# Side-chain swaps in a nanobody against an Ectobacillus nucleotidyltransferase family protein

The target was a nucleotidyltransferase family protein from Ectobacillus.

Target sequence: MTDNEELFKKLQERAMDIKQFNVEQLGIFGSFARGDATETSDIDILVKFNDGHKKFKSYMGLKFYLEGLLGREVDLVTSESIRKEIQPHIKEDIRYVQGL

Starting nanobody, numbered sequentially along the chain: QVQLQESGGGLVQAGGSLRLSCAGSGRIISGYAMAWFRQAPGKEREFVSSIESDDDATVYRDSVKGRFTIARDNAANAVYLQMNSLKPEDTAVYYCAALDYVRRKFYWGQGTQVTVSS

In silico complex, binder last:
């Protein structure tokens, strides 16, 4: 089982827990989505919160939850940040978690 | 990088009030979501309240709703926590925190002790 397939399986298994952070969409991008992650790579995750729920608690709660679940540092990027600083290449790499 | 300094802690009797301040330096904190956390001895640090940068929307831990108020003062480059109707269970070190969603940077302050006696 590849690292990125294991990653997606873990996230999909915990979809109900993830939804408790008011998550509308969750996607993997960067090295884990491309399949070239190393043992020291952070996991790049894009999140879209439900309208009006981009809040400190939800962001930090989700970040800490995902880091505990995945055993790695998570670089959690909001959908709003994508529009302001994003290279177009991230949209090409992103893979969304199903069941959210 | 931003540096955060809390002040306003102290000893107060149950039912009393305190106002905590968190001053930012190094950068203007008006662009950051700001929060207060607290940690009692032997317990994990827990969320207390937050205020967002874009619309000043606030969130409160259920146990402090109606008693605590978070407020931002951009002119002073600070955030405050007004704590009313204090209870012994509010005793903790209170930490200010700042979050930049765009740069994904998170900063803690040094903490200020709040002690509520019966």
């Amino acid at each position: 089982m590849t690292d990125n397939e294991e990653l997606f399986k873990k996230l999909q298994e915990r979809a109900m827990d993830i939804k408790q952070f008011n998550v509308e969409q969750l996607g993997i991008f960067g090295s884990f989505a491309r399949g070239d992650a190393t043992e020291t790579s952070d996991i790049d995750i894009l999140v879209k919160f439900n309208d009006g729920h981009k809040k400190f608690k939800s962001y930090m709660g989700l970040k800490f939850y995902l880091e505990g679940l995945l055993g790695r540092e998570v670089d959690l990027v909001t959908s709003e940040s994508i529009r302001k600083e994003i290279q177009p290449h991230i949209k090409e790499d992103i893979r969304y978690v199903q069941g959210l | 990088q931003v540096q955060l300094q809390e002040s306003g802690g102290g000893l107060v009797q149950a039912g009393g009030s305190l106002r905590l301040s968190c001053a930012g330096s190094g950068r203007i904190i008006s662009g950051y979501a700001m929060a207060w956390f607290r940690q009692a001895p032997g317990k994990e640090r827990e969320f207390v309240s937050s205020i967002e940068s874009d619309d000043d929307a606030t969130v409160y831990r259920d146990s402090v709703k109606g008693r605590f108020t978070i407020a931002r003062d951009n002119a002073a480059n600070a955030v405050y926590l007004q704590m009313n109707s204090l209870k012994p269970e509010d005793t903790a070190v209170y930490y200010c925190a700042a979050l930049d969603y765009v740069r994904r940077k998170f900063y803690w302050g040094q903490g200020t002790q709040v002690t509520v006696s019966s």

All structures and binding effects described here were predicted by computation, and none was measured.

## Ala97Gly/Tyr101Leu/Phe106Tyr

The CDR3 mutant Ala97Gly/Tyr101Leu/Phe106Tyr was predicted to bind far more weakly than the starting nanobody, which remained the parent sequence. It gave no reliable model of the complex. Binder Tyr101 had packed against target Lys54 and Tyr59 and made hydrogen bonds to the Phe56 backbone and, through its own backbone, to Ser81. Binder Phe106 had covered target Phe56 and Met60, while Ala97 only grazed Phe56. The loss could not be assigned to one swap.

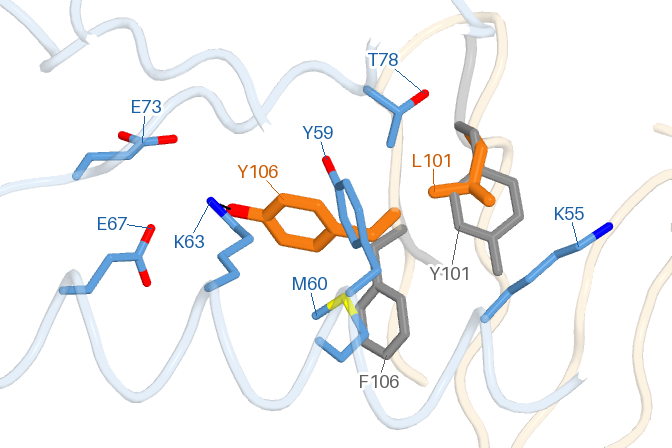
Tyr101Leu and Phe106Tyr near target Tyr59, Met60 and Lys63, with old side chains in gray, new ones in orange and target residues in blue. Here and below, any dashes link polar atoms that lie close in one sampled model; the description keeps to bonds found in a majority of the models.

## Ala97Phe

Ala97Phe outperformed the parent sequence in silico and was carried forward. Where alanine had scarcely reached target Phe56, the phenyl ring packed against both Phe56 and Met60. Binder Phe47 and Glu52 also gained packing on Phe56, although Phe106 lost it. Fuller coverage of this hydrophobic patch probably accounted for the gain.

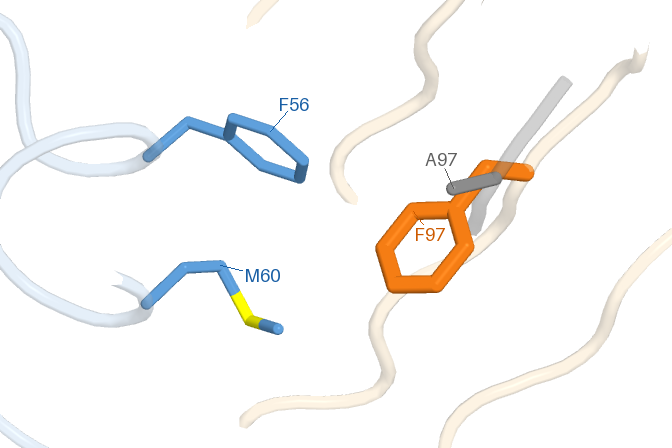
Ala97Phe beside target Phe56 and Met60.

## Val102Glu/Lys105Gln

Predicted binding was essentially unchanged by Val102Glu/Lys105Gln, and the swaps were not kept. In CDR3, Val102 had rested against target Arg83, whereas glutamate only brushed Ser81 and formed no salt bridge. Binder position 105 had no lasting contact with either side chain. A new hydrogen bond from binder Asp55 to target His53 came with no net benefit.

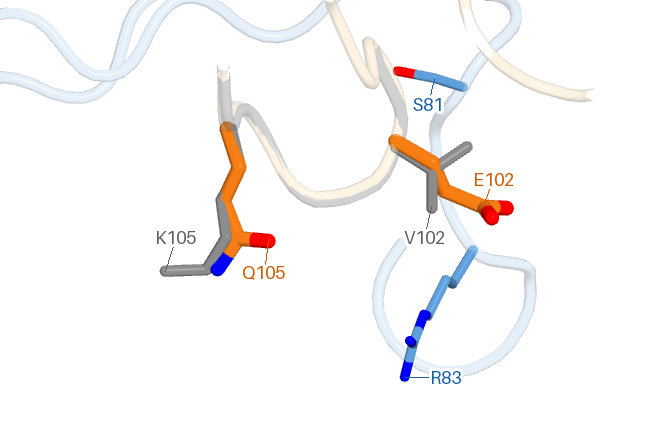
Val102Glu and Lys105Gln with target Ser81 and Arg83.

## Val59Phe/Phe97Thr/Leu99Met

Val59Phe/Phe97Thr/Leu99Met was far inferior to the parent sequence by the score and could not be placed reliably on the target. Binder Phe97 and Leu99 had both covered target Phe56 and Met60, with Leu99 also reaching Tyr59, and Val59 in CDR2 had touched target Lys54. Disruption of the hydrophobic cluster was a plausible cause, though the swaps were not separated.

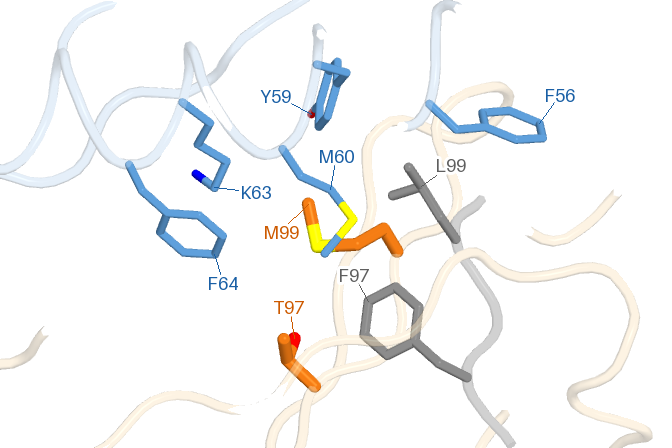
Leu99Met and Phe97Thr near target Phe56, Tyr59 and Met60.

## Ser50Ile

With Ser50Ile in CDR2, predicted binding was weaker than for the parent sequence. Isoleucine lay against target Phe56 as serine had, but binder Ala35 and Phe47 lost contact with that ring, and Phe47 also left target Lys57. The branched side chain appeared to crowd its neighbors, outweighing any benefit of added hydrophobicity.

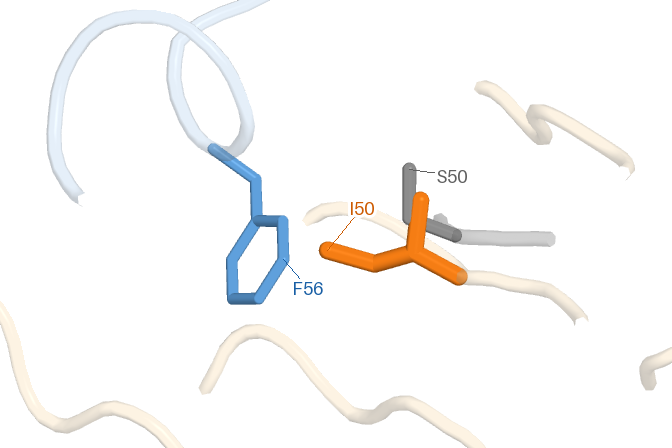
Ser50Ile beside target Phe56.

## Ser50Ile/Thr58Arg/Phe97Gly

Ser50Ile/Thr58Arg/Phe97Gly underperformed the parent sequence by a wide margin in silico, and no dependable binding mode emerged. Alongside the already unfavorable isoleucine, glycine removed the binder ring that had covered target Phe56 and Met60. Binder Thr58 had only skimmed target Lys54, but an arginine there may have introduced charge repulsion.

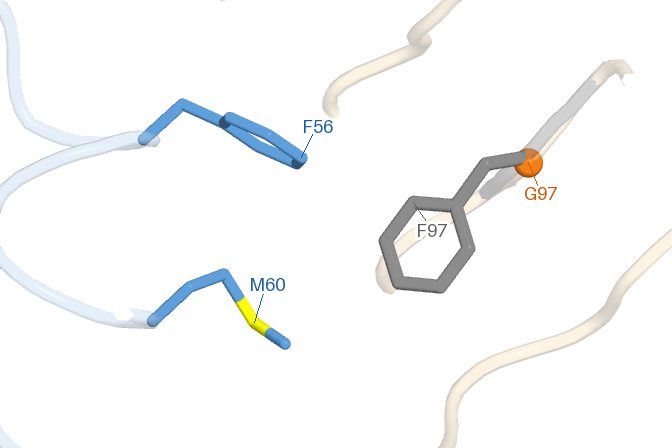
Phe97Gly overlaid on the parent pose, with target Phe56 and Met60.

## Arg104Lys

The CDR3 mutant Arg104Lys was predicted to bind much more weakly than the parent sequence. Arginine had formed a salt bridge with target Asp75 and packed along the strand at Leu76 and Val77. Lysine still touched Asp75 and Val77 but made no salt bridge. Positive charge alone therefore seemed insufficient, and the reach and multiple hydrogen-bond donors of the guanidinium group probably mattered.

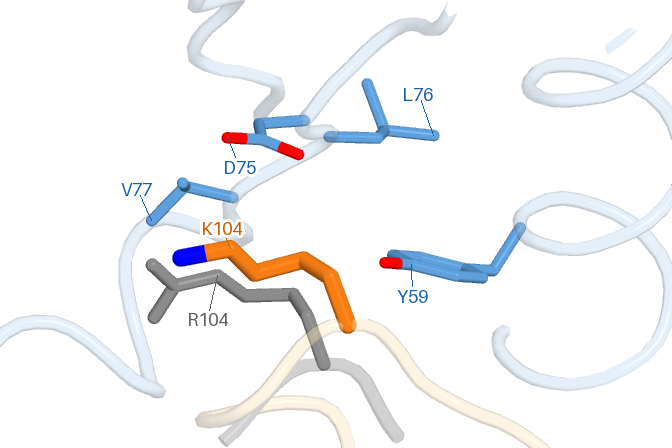
Arg104Lys with target Tyr59, Asp75, Leu76 and Val77.

## Val59Leu/Val102Pro/Arg103Pro

By the score, Val59Leu/Val102Pro/Arg103Pro was greatly inferior to the parent sequence. The nanobody shifted, bringing Pro102 against target Glu80 and Pro103 against Tyr59 and Thr78, while binder position 59 lost its contact with target Lys54. Binder Tyr101 gave up both its hydrogen bond to the target Phe56 backbone and its packing on Tyr59. Consecutive prolines restrict a backbone and may have reshaped CDR3.

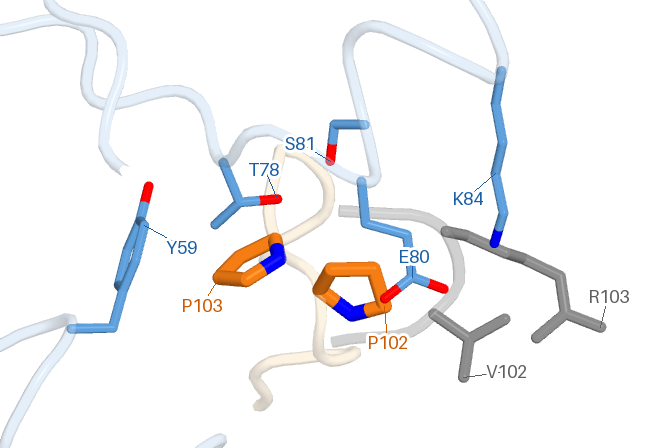
Val102Pro and Arg103Pro near target Tyr59, Thr78 and Glu80, with the parent overlaid on the mutant pose.

## Tyr32Leu/Ala57Ser/Val102Asp

Predicted binding was stronger for Tyr32Leu/Ala57Ser/Val102Asp, which became the parent sequence. Valine's contact with target Arg83 gave way to a hydrogen bond from Asp102 to target Ser81 and a salt bridge with Lys84. Binder Ser57 newly touched target Lys54, and binder Arg104 added a salt bridge to Glu85. Position 32 in CDR1 made no persistent contact before or after.

The contacts pointed to Asp102, although no mutant isolated it. Glutamate had formed no such bridge earlier, which suggested that length mattered as well as charge.

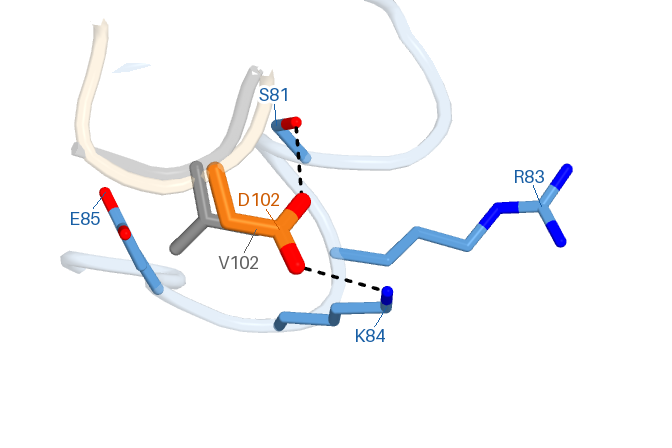
Val102Asp with target Ser81, Arg83, Lys84 and Glu85.

## Phe97Leu

Phe97Leu markedly underperformed the new parent sequence in silico. Leucine retained contact with target Phe56 but did not reach Met60, and binder Phe106 came away from target Tyr59 and Met60. The cost probably arose from thinner coverage of Met60, with no other binder residue making up for it.

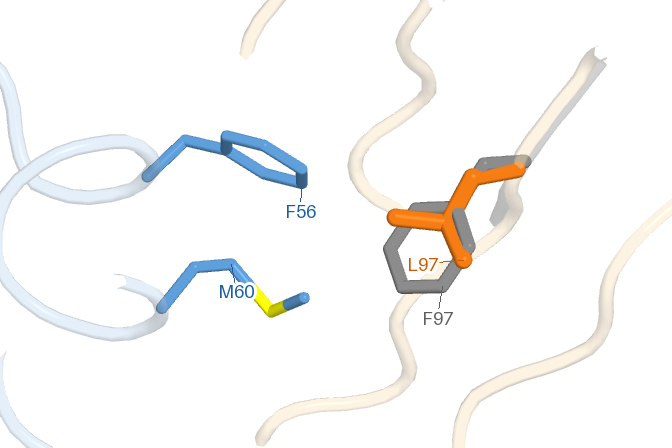
Phe97Leu beside target Phe56 and Met60.

## Tyr101Met/Arg104Tyr

For Tyr101Met/Arg104Tyr, predicted binding was far weaker than for the parent sequence. In an altered pose, binder Met101 touched target Lys54 and Lys55 but reproduced neither the tyrosine's hydrogen bonds nor its packing on Tyr59. Binder Tyr104 lay against target Tyr59, Thr78 and Ser81, and the salt bridges to Asp75 and Glu85 were gone. Binder Asp102 also lost its bonds to Ser81 and Lys84. The new contacts apparently could not replace this polar network.

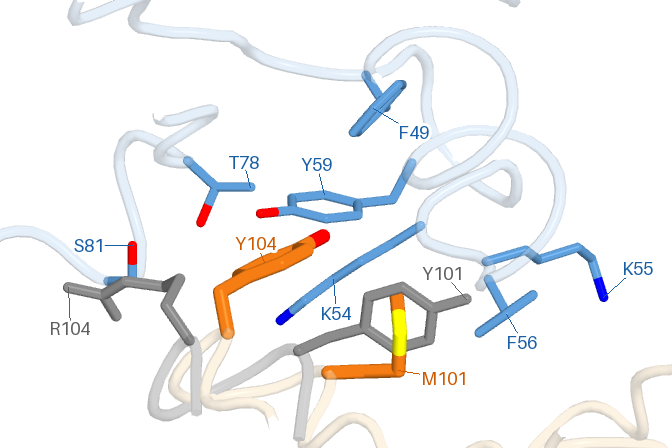
Arg104Tyr and Tyr101Met near target Lys54, Lys55, Tyr59 and Thr78, with the parent overlaid on the mutant pose.

## Glu52Ser

The single CDR2 swap Glu52Ser was far inferior to the parent sequence by the score and left the nanobody's placement uncertain. Glu52 had hydrogen-bonded to the backbone of target Phe56, next to Lys54 and Lys55. Serine was probably too short to make that bond, and it lacked a charge to complement the lysines.

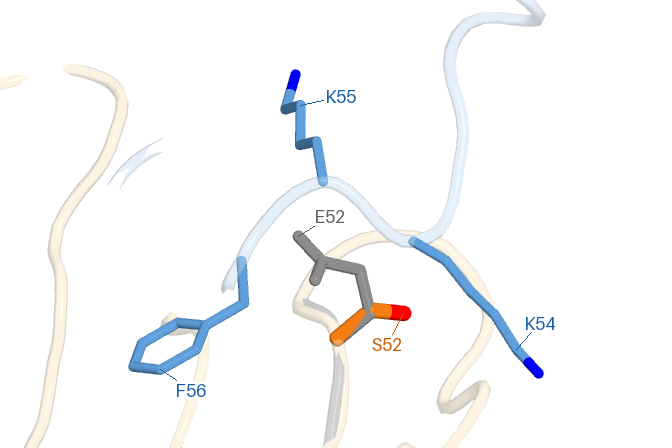
Glu52Ser overlaid on the parent pose, with target Lys54, Lys55 and Phe56.

## Ala35Gly/Ser50Ile/Leu99Phe

Ala35Gly/Ser50Ile/Leu99Phe was predicted to bind more weakly than the parent sequence. Binder Phe99 kept leucine's contacts with target Phe56 and Tyr59, and Ile50 still met Phe56. However, the nanobody moved, and its positions 33, 35, 37 and 47 all lost contact with that ring. New polar bonds from binder Asp55 and Ser57 to target Lys55 seemed not to compensate for the looser pocket.

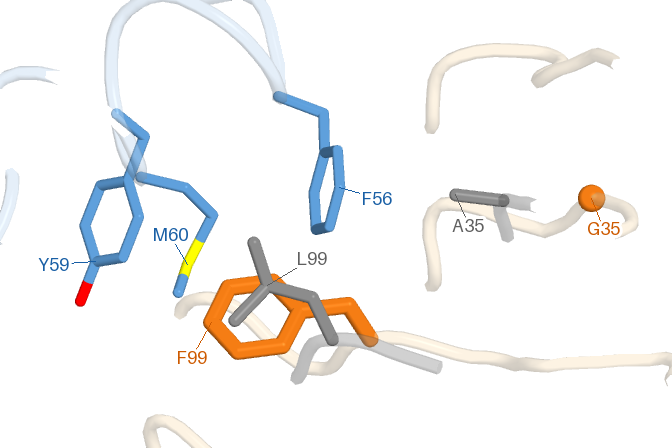
Leu99Phe and Ala35Gly with target Phe56, Tyr59 and Met60.

## Ser50Thr/Tyr101Ser

In silico, Ser50Thr/Tyr101Ser severely underperformed the parent sequence, yielding no trustworthy complex. Binder Tyr101 had spanned target Lys55 and Tyr59 while bonding to the Phe56 backbone, a reach that serine was unlikely to match. Threonine also added a branch at binder position 50, beside target Phe56, so either swap could have contributed.

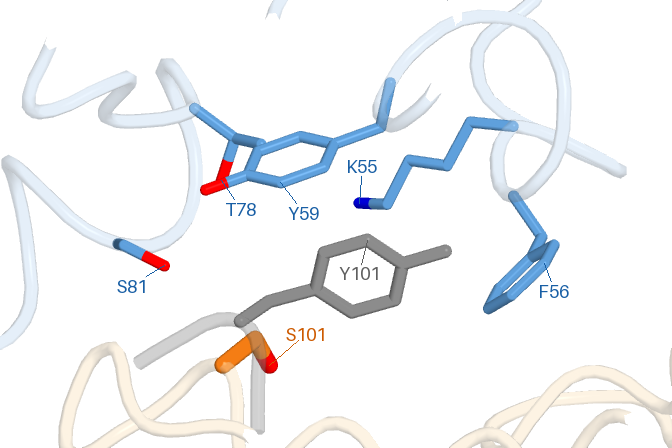
Tyr101Ser overlaid on the parent pose, with target Lys55, Phe56, Tyr59 and Ser81.

## Glu52Gln/Ser57Lys

Glu52Gln/Ser57Lys had much weaker predicted binding than the parent sequence, and its pose was unresolved. Glutamine removed the charge from the binder residue that had bonded to the target Phe56 backbone, and lysine added a positive charge where Ser57 had touched target Lys54. Both swaps plausibly made CDR2 a poorer electrostatic match for this lysine-rich stretch.

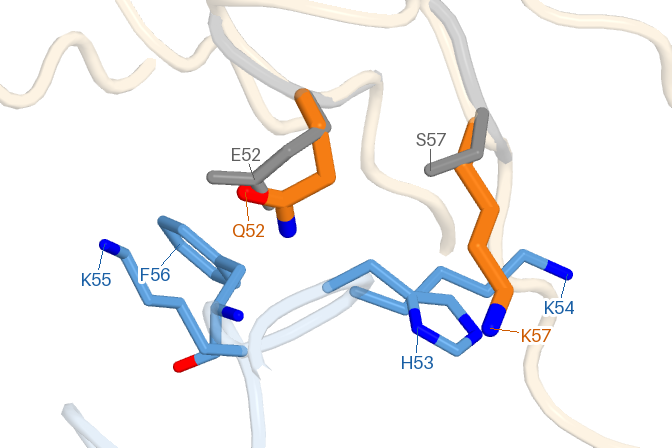
Glu52Gln and Ser57Lys overlaid on the parent pose, with target Lys54, Lys55 and Phe56.

## Asp56Gly/Phe97Ala

Asp56Gly/Phe97Ala was superior by the score and replaced the parent sequence. The restored binder Ala97 touched target Phe56 but not Met60, which framework Phe37 now reached instead. Binder position 56 had no stable contact in either form, but nearby Asp54 gained a salt bridge with target Lys54, and Glu52 packed against target Lys55. Binder Ala33 and Phe47 lost contact with Phe56.

Glycine may have let CDR2 settle more favorably, and Phe37 may have supplied the Met60 coverage missing from the Phe97Leu mutant. Because phenylalanine had earlier outperformed alanine as a single swap, the reversion itself could not be credited.

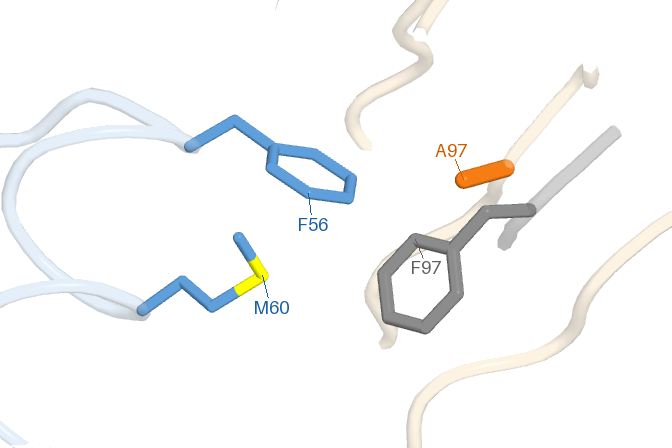
Phe97Ala beside target Phe56 and Met60.

## Met34Leu/Ala35Arg/Asp54Ile

Relative to this parent sequence, Met34Leu/Ala35Arg/Asp54Ile was predicted to bind far more weakly, with no well-defined complex. In CDR1, Ala35 had sat against target Phe56, where a long, charged arginine would probably fit poorly, while Met34 had made only a glancing contact. Isoleucine at binder position 54 also removed the carboxylate that had paired with target Lys54.

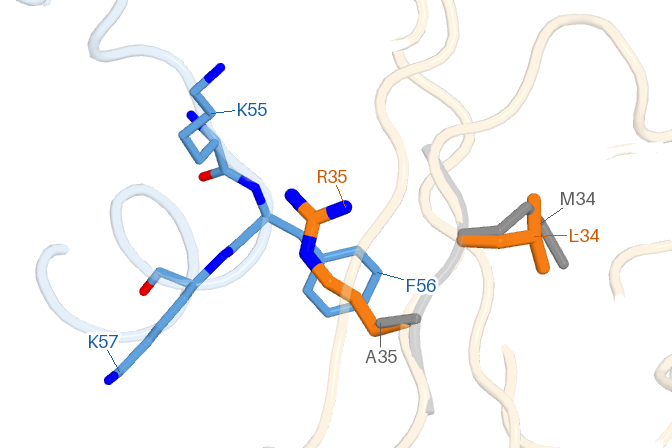
Ala35Arg and Met34Leu overlaid on the parent pose, with target Lys55, Phe56 and Lys57.

## Tyr101Asn/Asp102Asn

Tyr101Asn/Asp102Asn proved greatly inferior to the parent sequence by the score and could not be positioned with confidence. Asparagine lacked the ring that binder Tyr101 had laid against target Lys54 and Tyr59. At binder position 102, it preserved aspartate's size but not the charge needed for the salt bridge with target Lys84. Both losses may have mattered.

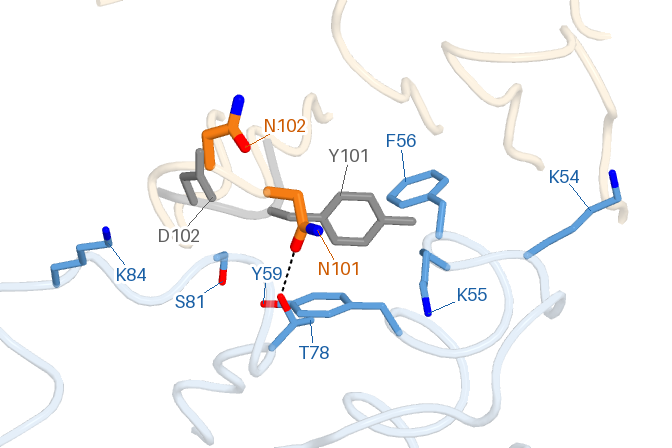
Tyr101Asn and Asp102Asn near target Lys54, Tyr59, Ser81 and Lys84.

## Asp55Tyr/Phe106Trp

Asp55Tyr/Phe106Trp substantially underperformed the parent sequence in silico and produced no credible pose. Binder Phe106 had fitted against target Phe56, Tyr59, Met60 and Lys63, a site that may have been too tight for an indole. Binder Asp55 had no regular contact, although losing its negative charge could also have played a part.

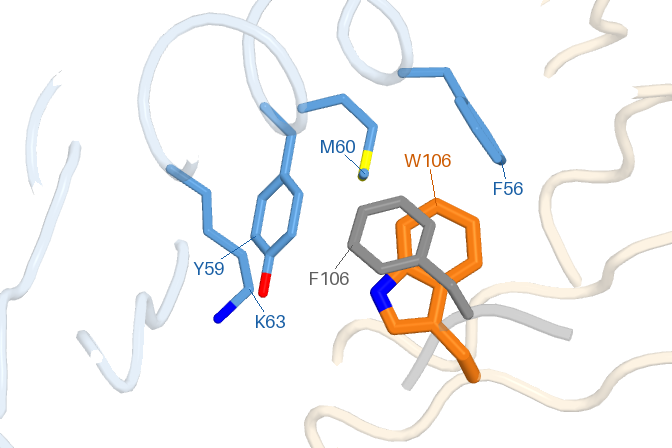
Phe106Trp with target Phe56, Tyr59, Met60 and Lys63.

## Tyr32Leu/Asp56Gly/Ala57Ser/Val102Asp and the target's preferences

The best design carried Tyr32Leu/Asp56Gly/Ala57Ser/Val102Asp, with position 97 returned to alanine. It was predicted to bind far more tightly than the starting nanobody, and its interface was modelled with confidence.

Final sequence: QVQLQESGGGLVQAGGSLRLSCAGSGRIISGLAMAWFRQAPGKEREFVSSIESDDGSTVYRDSVKGRFTIARDNAANAVYLQMNSLKPEDTAVYYCAALDYDRRKFYWGQGTQVTVSS

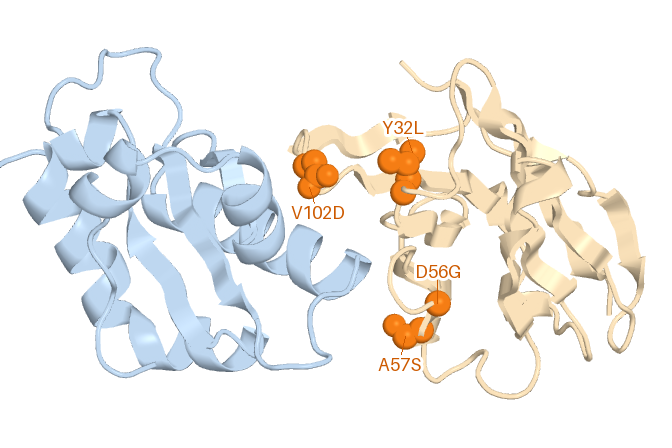
The final complex, with the target in pale blue, the binder in pale orange and side chains that differ from the start as orange spheres.

The predictions favored a close-fitting hydrophobic surface around target Phe56, Tyr59 and Met60, built from binder Ala35, Phe37, Ala97, Leu99 and Phe106. Small side chains suited binder positions 35 and 50, while position 97 accepted alanine or phenylalanine depending on context. Binder Tyr101 combined aromatic packing with hydrogen bonding, and every mutant that replaced it fared far worse, though each also carried other swaps.

Around this core, the predictions favored charged side chains of the appropriate length. In CDR2, Glu52 bonded to the target Phe56 backbone, Asp54 paired with target Lys54, and Ser57 hydrogen-bonded to target Lys55. In CDR3, Asp102 engaged target Ser81 and Lys84, and Arg104 bridged target Asp75 and Glu85.

Single swaps argued against isoleucine at binder position 50, serine at 52, leucine at 97 and lysine at 104. Less directly, the combined mutants argued against arginine at 35, tryptophan at 106, prolines at 102 and 103, and added positive charge in CDR2.